The binder covers a largely helical surface of an abortive infection system antitoxin of the AbiGi family, from Actinomadura. Tryptophans and aliphatic side chains line this surface, with charged residues among them. The binder is a 63-residue minibinder that meets it with a helix, a strand and a loop. All structures and binding outcomes here are computed predictions, and none comes from an experiment.

Target sequence: MLGYRGNENWRDMSEYLVHLTDVDAWGTILRDHVIKAERPLGTATNLAEKGELDRTQHALCLSEIPLDQLDRLVEQHGRLGIGFRRSFVRERGGAPVWYVHRDTTDLAEAIQKVVGQAMVGGINPADPIWKLTPFIDKPGSGSWGRYEFEWEREWRVLGDLEFRVGNIEFLIIPEEDQPWLRERWAANFWESMPPVIDITWEMGRLQAALIDYKLSEDEAA

Starting binder sequence: MRRRRRRRFPLIVEFDPKTGKYIATLYDEVDGVRTVVQSGEYPPEEVESIFFVGFVIYYKLRR

Predicted structure:
Amino acid sequence: MLGYRGNENWRDMSEYLVHLTDVDAWGTILRDHVIKAERPLGTATNLAEKGELDRTQHALCLSEIPLDQLDRLVEQHGRLGIGFRRSFVRERGGAPVWYVHRDTTDLAEAIQKVVGQAMVGGINPADPIWKLTPFIDKPGSGSWGRYEFEWEREWRVLGDLEFRVGNIEFLIIPEEDQPWLRERWAANFWESMPPVIDITWEMGRLQAALIDYKLSEDEAA
Amino acid sequence: MRRRRRRRFPLIVEFDPKTGKYIATLYDEVDGVRTVVQSGEYPPEEVESIFFVGFVIYYKLRR
């Protein structure tokens, strides 16, 4: 059962966070066992350019979306990916993005005021506000156009996310390409490869690949 | 003229006892004829990289 905490009534949530990307980044991430932090969109975008805050505002991004609805992310990010358990990401300091739409005037203004006050008289890099700003996104329209990304249901981790192959809950690879990797892995490696899913699979196939496989593996052990 | 050719991408991984490293060679094989696409040496602690690096190259070539 792939629902949050195995609960079918919570189908809009997920136990997994997914990072989708292009093939070159996918390969680099898996070779190096790290997802590198980048300058995020939102409140932190311009803050990351300030010397006093430079590396404190960089984050990596993942999406909390039901696994049978990941196709929404492909156009923006790519069709290859890596899935982690929600708890693994949280243990590394991951948290959901706080989306504060520009039309929510009182809250947006309060955030701007607190951030602005924290810069009065110079930036203290140790100020706790700078741990919050990377997690605040500001959807709406601006001088550079319109952007709204609440549908990504984004989580962020400050800094790079280091992992081992054993932390990977699944890989996302097109179905037609999965046999190439699986066959070479099985021929050359004793330990199990992470499960592999396709971005287009429906819930039944996802359950067979991720839950039923895990139950069968636990039973054999 | 046939459009469908048998095209495969063998990955041959061999341990070299003189260096203590794995030598991984990826081939583009068309109708049984192999051409080397890439070859590299990997220490044992990096052997997983062989498959991911190889997959990326395969993915780009397989169309």

Every replacement is in the binder. Each mutant is made from and compared with the current lead, initially the starting design.

## Mutant 1: p.Tyr58Leu

Binder Tyr58, on the helix, hydrogen-bonds to target Asp177 and rests against target Trp180. The p.Tyr58Leu form is predicted to grip the target far less tightly. Leucine still meets Trp180 but cannot make the hydrogen bond, and binder Phe9, Leu11 and Val13 lose contacts too. New salt bridges from binder Arg63 to target Glu176 and Asp177 apparently do not compensate.

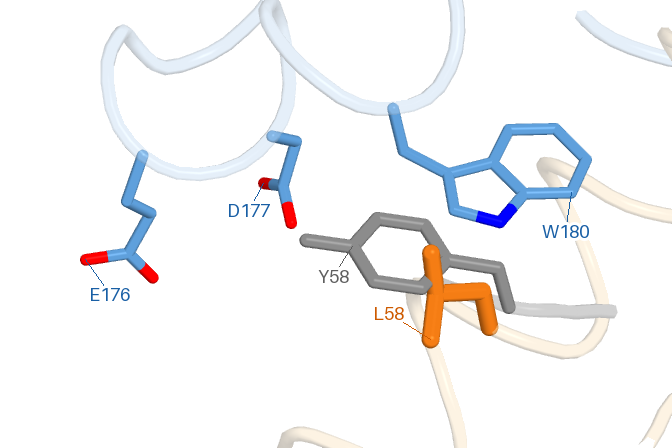
The p.Tyr58Leu replacement, with the old side chain gray, the new one orange, and target Glu176, Asp177 and Trp180 blue. Here and below, any dashes link polar atoms that lie close in one sampled model; the text goes by what most predictions agree on, which may be fewer bonds.

## Mutant 2: p.Tyr58Ile

Next under evaluation is p.Tyr58Ile, at the same site beside target Asp177 and Trp180, and the result is a looser predicted binder than the current lead. Isoleucine also keeps Trp180 and loses Asp177, again suggesting that the tyrosine hydroxyl matters. The contacts do not clearly explain why it costs less than leucine.

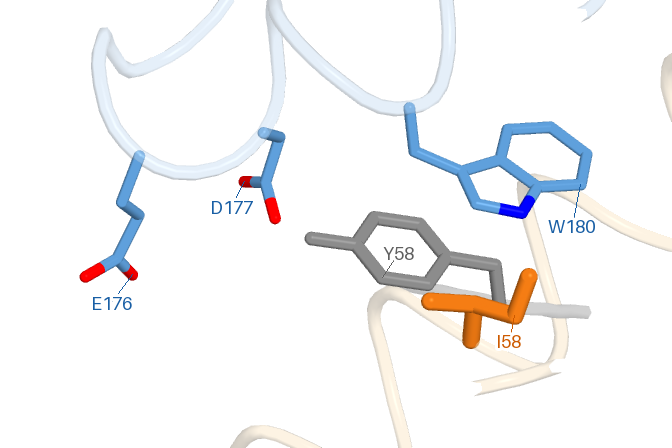
The p.Tyr58Ile replacement beside target Glu176, Asp177 and Trp180.

## Mutant 3: p.Glu48Phe/p.Phe52Leu

On the binder helix, Glu48 touches target Val165, Trp185 and Phe189, while Phe52 lies against target Trp26, Leu30, Leu171 and Trp185. Predicted binding after p.Glu48Phe/p.Phe52Leu deteriorates sharply. Phe48 newly reaches target Ile168 and Pro194, but Leu52 loses Leu171 and Trp185. Leucine may underfill this hydrophobic site, although the two effects cannot be separated.

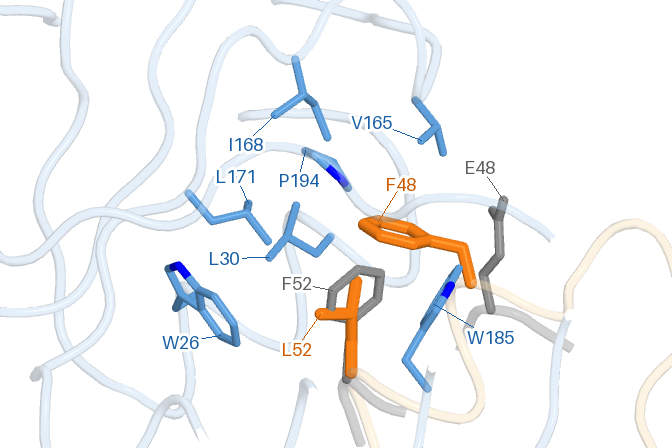
The p.Glu48Phe/p.Phe52Leu pair among target Trp26, Leu30, Val165, Leu171 and Trp185.

## Mutant 4: p.Phe55Glu/p.Val56Thr

Binder Phe55, midway along the helix, sits among target Trp26, Ile173, Asp177, Trp180 and Leu181, and its neighbor Val56 touches target Val23. The p.Phe55Glu/p.Val56Thr form is expected to hold the target much more weakly. It has no reliable placement from which to read contacts. Burying a carboxylate among hydrophobic residues and beside Asp177 is a plausible cost, and threonine may add to it.

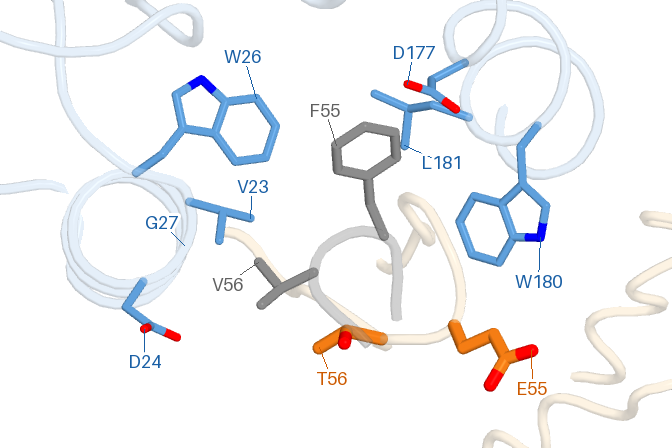
The p.Phe55Glu/p.Val56Thr pair laid onto the earlier pose, with target Val23, Trp26, Asp177 and Trp180.

## Mutant 5: p.Phe55Ala/p.Val56Ile

Here p.Phe55Ala/p.Val56Ile removes the ring between target Trp26 and Trp180 and enlarges the side chain on target Val23. The resulting binder is modelled as far looser than the current lead. Its position on the target is uncertain, but isoleucine's extra carbon probably cannot make up for a missing ring.

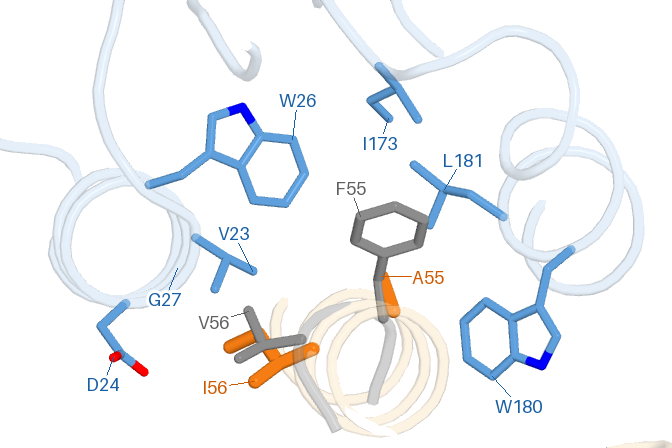
The p.Phe55Ala/p.Val56Ile pair laid onto the earlier pose, with target Val23, Trp26, Ile173 and Trp180.

## Mutant 6: p.Val56Arg/p.Tyr58Arg

Binder Val56 meets target Val23, and binder Tyr58 meets target Asp177 and Trp180. Computed binding after p.Val56Arg/p.Tyr58Arg falls steeply, and no dependable arrangement emerges. Arginine could in principle pair with the target's nearby acids, but its flexible, charged chain may be a poor substitute for nonpolar packing at either site.

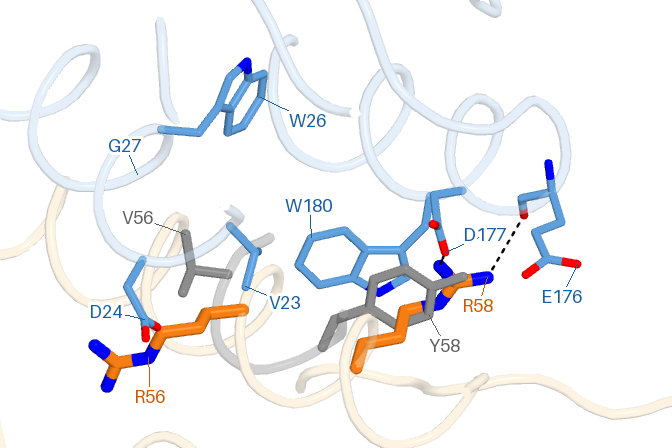
The p.Val56Arg/p.Tyr58Arg pair with target Val23, Asp24, Asp177 and Trp180.

## Mutant 7: p.Leu11Glu

Binder Leu11, on the first strand, leans on target Trp180 and Arg184. The p.Leu11Glu form is predicted to grip far less tightly, and its placement is unreliable. Although a salt bridge to Arg184 looks possible, this site probably suits a nonpolar group lying against the tryptophan ring and the arginine's hydrocarbon stem.

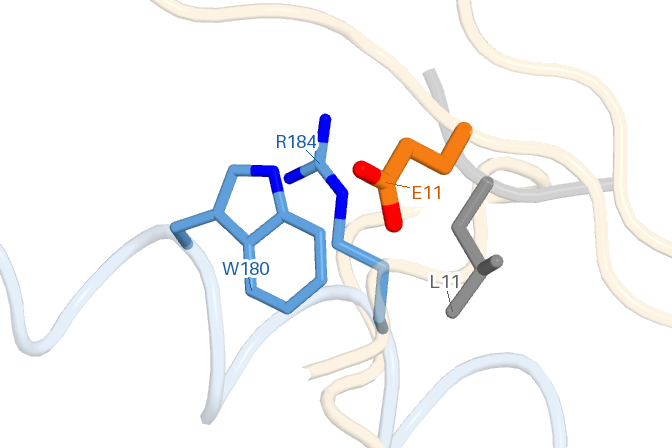
The p.Leu11Glu replacement laid onto the earlier pose, with target Trp180 and Arg184.

## Mutant 8: p.Phe55Lys/p.Val56Gly

The pair under evaluation is p.Phe55Lys/p.Val56Gly, replacing the ring between target Trp26 and Trp180 and the valine on target Val23. It gives a much looser predicted binder than the current lead, with no trustworthy contacts. Lysine brings charge to a mostly nonpolar site, while glycine removes a side chain and tends to destabilize helices. Either could be responsible.

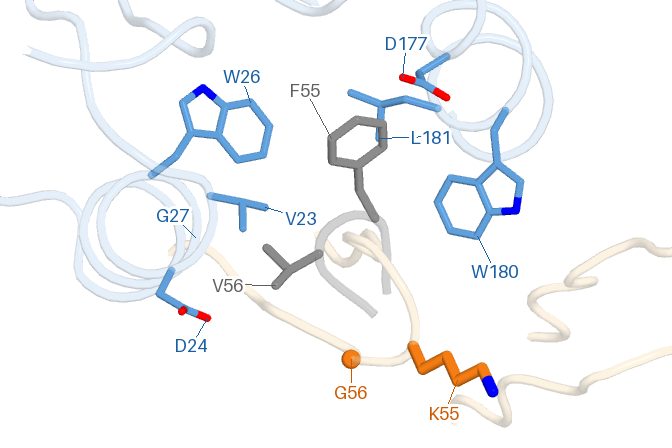
The p.Phe55Lys/p.Val56Gly pair laid onto the earlier pose, with target Val23, Trp26, Asp177 and Trp180.

## Mutant 9: p.Arg6Glu/p.Glu48Asp

Binder Arg6, in a loop, has no persistent target contact. Binder Glu48 touches target Val165, Trp185 and Phe189, close to the like charge of target Glu191. Predicted binding after p.Arg6Glu/p.Glu48Asp improves, and this mutant becomes the current lead.

Asp48 keeps Val165 and Trp185, gives up Phe189, hydrogen-bonds to target His33 and is no longer close to Glu191. The shorter acid plausibly trades repulsion for a polar partner. Glu6 makes no lasting contact, but it changes the binder's charge and may share the credit.

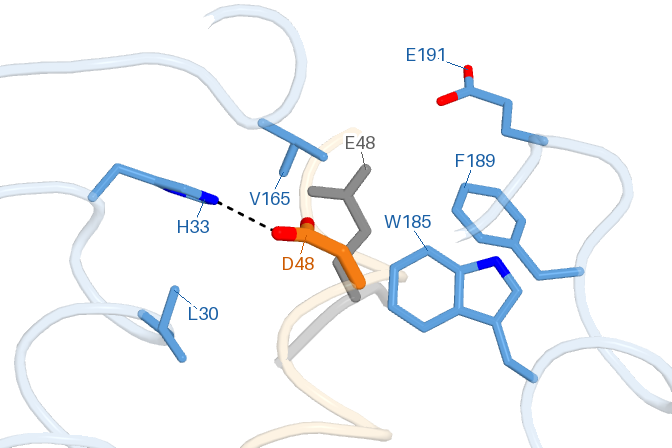
The p.Glu48Asp replacement among target His33, Val165, Trp185, Phe189 and Glu191.

## Mutant 10: p.Tyr59Ser

Binder Tyr59, late in the helix, contacts target Val23, Leu80, Pro174 and Asp177. The p.Tyr59Ser form has a far weaker computed grip than the current lead. Serine only grazes Val23 and Asp177. It retains a hydroxyl but appears too short to span the space the ring fills.

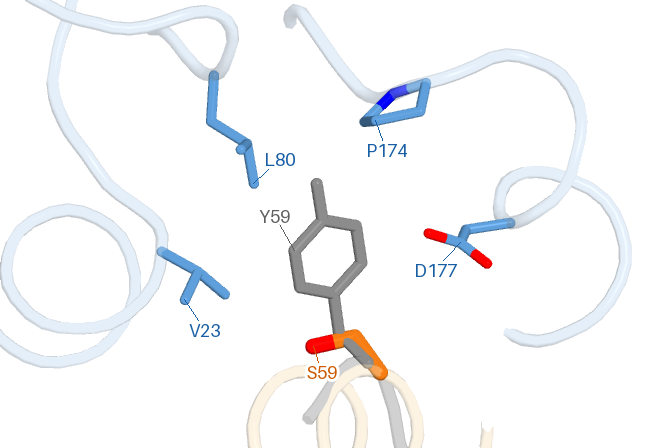
The p.Tyr59Ser replacement with target Val23, Leu80, Pro174 and Asp177.

## Mutant 11: p.Phe52Leu/p.Tyr59Arg

Now p.Phe52Leu/p.Tyr59Arg is evaluated, replacing one ring against target Trp26 and Trp185 and another against target Leu80 and Pro174. The binder is predicted to be far looser than the current lead and cannot be placed with confidence. Both sites may need aromatic bulk, though neither replacement is tested alone.

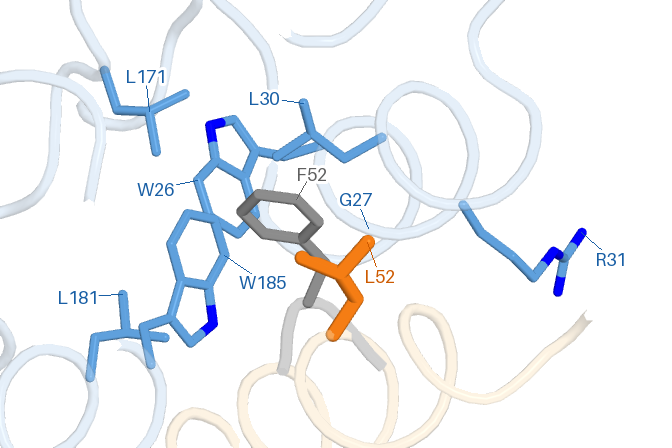
The p.Phe52Leu replacement with target Trp26, Leu30, Leu171 and Trp185.

## Mutant 12: p.Phe55Tyr

Binder Phe55 lies against target Trp26, Ile173, Asp177, Trp180 and Leu181. Modelled binding after p.Phe55Tyr deteriorates. Tyr55 gains a hydrogen bond to Asp177 but loses Leu181, while binder Tyr58 loses its own hydrogen bond to Asp177. The added hydroxyl seems to displace an existing interaction and disturb the ring's fit.

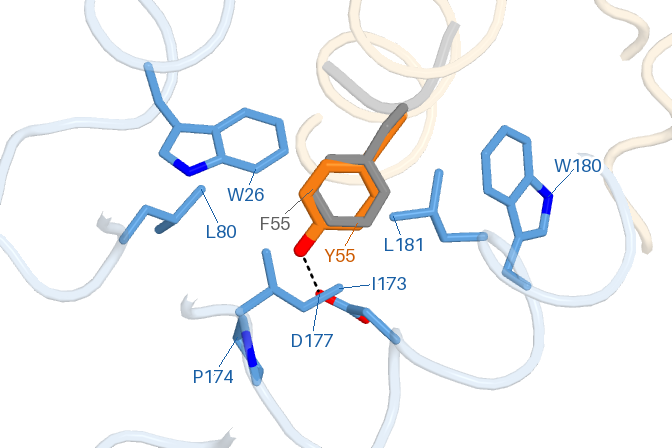
The p.Phe55Tyr replacement among target Trp26, Ile173, Asp177, Trp180 and Leu181.

## Mutant 13: p.Val13Met/p.Tyr59Phe

Binder Val13, on the first strand, touches target Asn188, and binder Tyr59 meets target Val23, Leu80, Pro174 and Asp177. The p.Val13Met/p.Tyr59Phe form is expected to grip much less tightly. With its placement uncertain, crowding by methionine and loss of the tyrosine hydroxyl both remain possible causes.

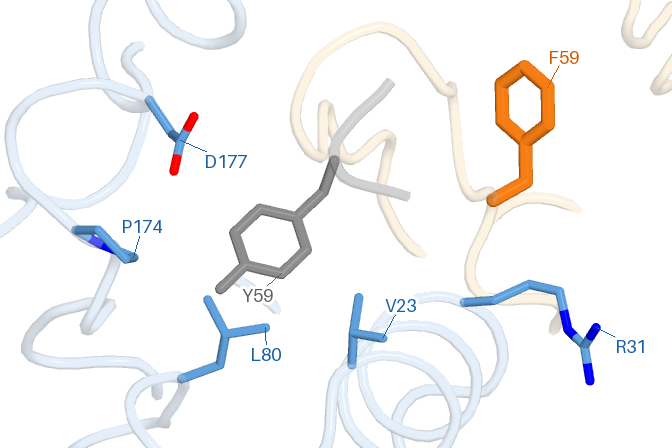
The p.Tyr59Phe replacement laid onto the earlier pose, with target Val23, Leu80, Pro174 and Asp177.

## Mutant 14: p.Phe52Arg

Under evaluation is p.Phe52Arg, at the ring surrounded by target Trp26, Leu30, Leu171 and Trp185. The result is a far looser computed binder than the current lead. Arginine retains only Leu30, and binder Asp48 loses target His33 and Val165. This hydrophobic site probably accommodates charge poorly, and the disturbance appears to spread along the helix.

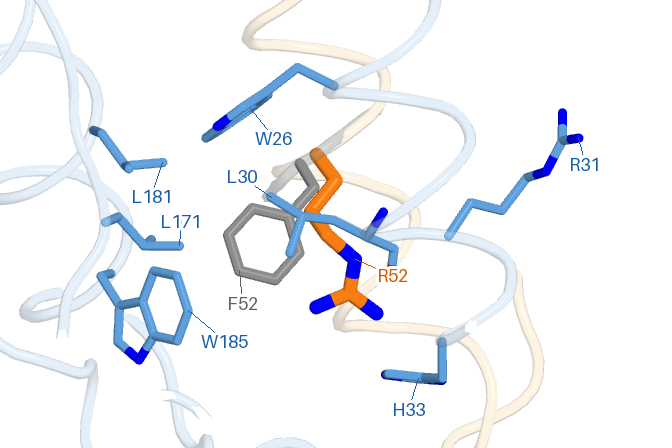
The p.Phe52Arg replacement with target Trp26, Leu30, His33, Leu171 and Trp185.

## Mutant 15: p.Leu11Thr/p.Tyr58Met

Binder Leu11 rests on target Trp180 and Arg184, while binder Tyr58 touches the same tryptophan and bonds to target Asp177. Predicted binding after p.Leu11Thr/p.Tyr58Met drops greatly. Thr11 merely brushes target Asn188, and Met58 keeps only Trp180. Binder Phe9 and Leu26 both lose contact with Trp180, suggesting that the cluster around it loosens.

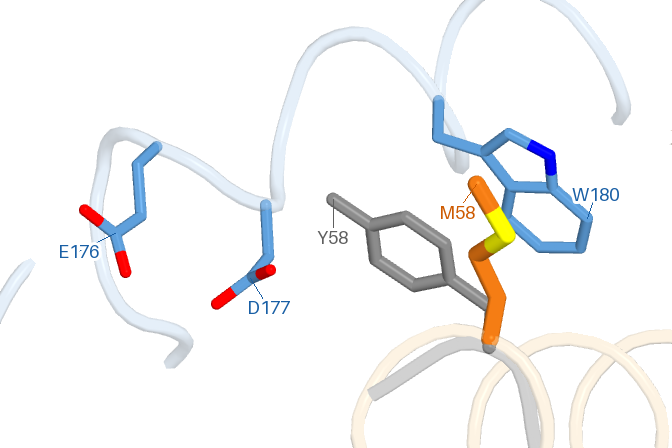
The p.Tyr58Met replacement beside target Glu176, Asp177 and Trp180.

## Mutant 16: p.Phe51Tyr

Binder Phe51, on the helix, nestles among target Arg184, Trp185, Asn188 and Phe189. The p.Phe51Tyr form is modelled to hold the target far less tightly, with no reliable binding geometry. Only a hydroxyl is added, so the site may lack either room or a hydrogen-bond partner at the ring's tip.

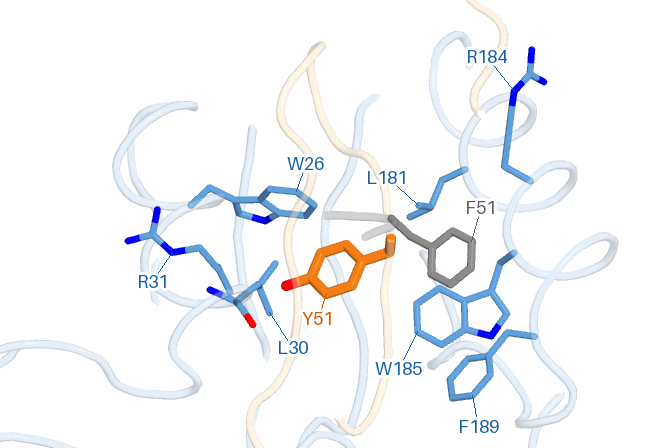
The p.Phe51Tyr replacement laid onto the earlier pose, with target Leu181, Arg184, Trp185 and Phe189.

## Mutant 17: p.Gly54Ala

Binder Gly54, within the helix, just grazes target Trp180. Evaluating p.Gly54Ala gives a tighter predicted binder than the current lead, and the replacement is carried forward.

Alanine also only grazes Trp180, while binder Arg63 gains salt bridges to target Glu176 and Asp177. Those bridges also appear in mutants 1 and 15, so they do not ensure a gain. Alanine's greater helix propensity may steady the binding helix, though the contacts cannot establish this.

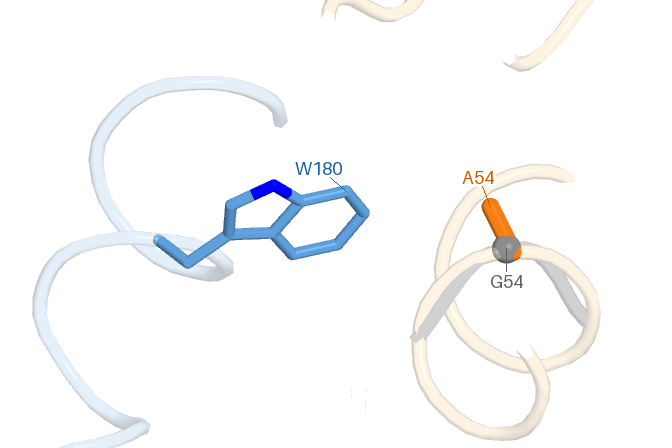
The p.Gly54Ala replacement beside target Trp180.

## Mutant 18: p.Ala54Leu

Binder Ala54 makes glancing contact with target Trp180. Computed binding after p.Ala54Leu deteriorates sharply. Leucine itself adds little contact. Elsewhere, binder Phe51 trades target Asn188 for Leu181, binder Lys60 leaves target Val23, and binder Leu11 and Val56 gain contacts. The extra bulk may shift the helix, but these mixed changes do not clearly explain the loss.

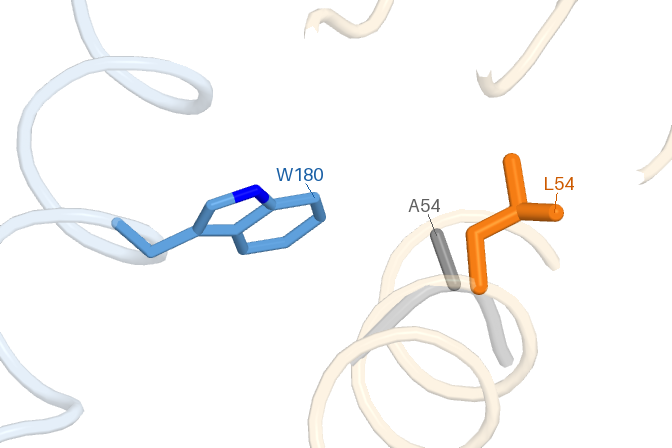
The p.Ala54Leu replacement beside target Trp180.

## The resulting design

The overall best is mutant 17, carrying p.Arg6Glu/p.Glu48Asp/p.Gly54Ala. Its predicted binding is far better than that of the starting design, and its interface is modelled with confidence.

Final binder sequence: MRRRRERRFPLIVEFDPKTGKYIATLYDEVDGVRTVVQSGEYPPEEVDSIFFVAFVIYYKLRR

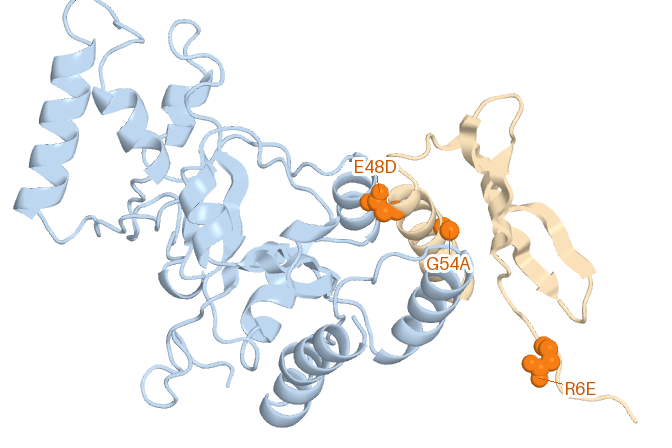
The whole final complex, with the target pale blue, the binder pale orange, and side chains that differ from the start as orange spheres.

## What this target wants

The predictions favor a helix with an aromatic face against target Trp26, Trp180 and Trp185. Binder positions 51, 52 and 55 are best served by phenylalanine among the residues tried. Tyrosine suits position 58, where it bonds to target Asp177, and position 59, where it reaches target Leu80 and Pro174. Beside the helix, nonpolar binder Leu11 and the backbone hydrogen bonds of binder Phe9 support the interface around target Trp180 and Arg184.

The predicted gains lie at the margins of this face. Alanine is preferred to glycine or leucine at binder position 54, and Asp48 near target His33 is favored in combination with Glu6. Binder Lys60 pairs with target Asp24, and binder Arg62 and Arg63 meet the acidic patch of target Glu176 and Asp177, though no mutant tests these directly.

The predictions argue against shrinking the aromatic side chains, putting charge into the hydrophobic sites, adding a hydroxyl at binder position 51 or 55, and giving up the hydrogen bond from binder Tyr58.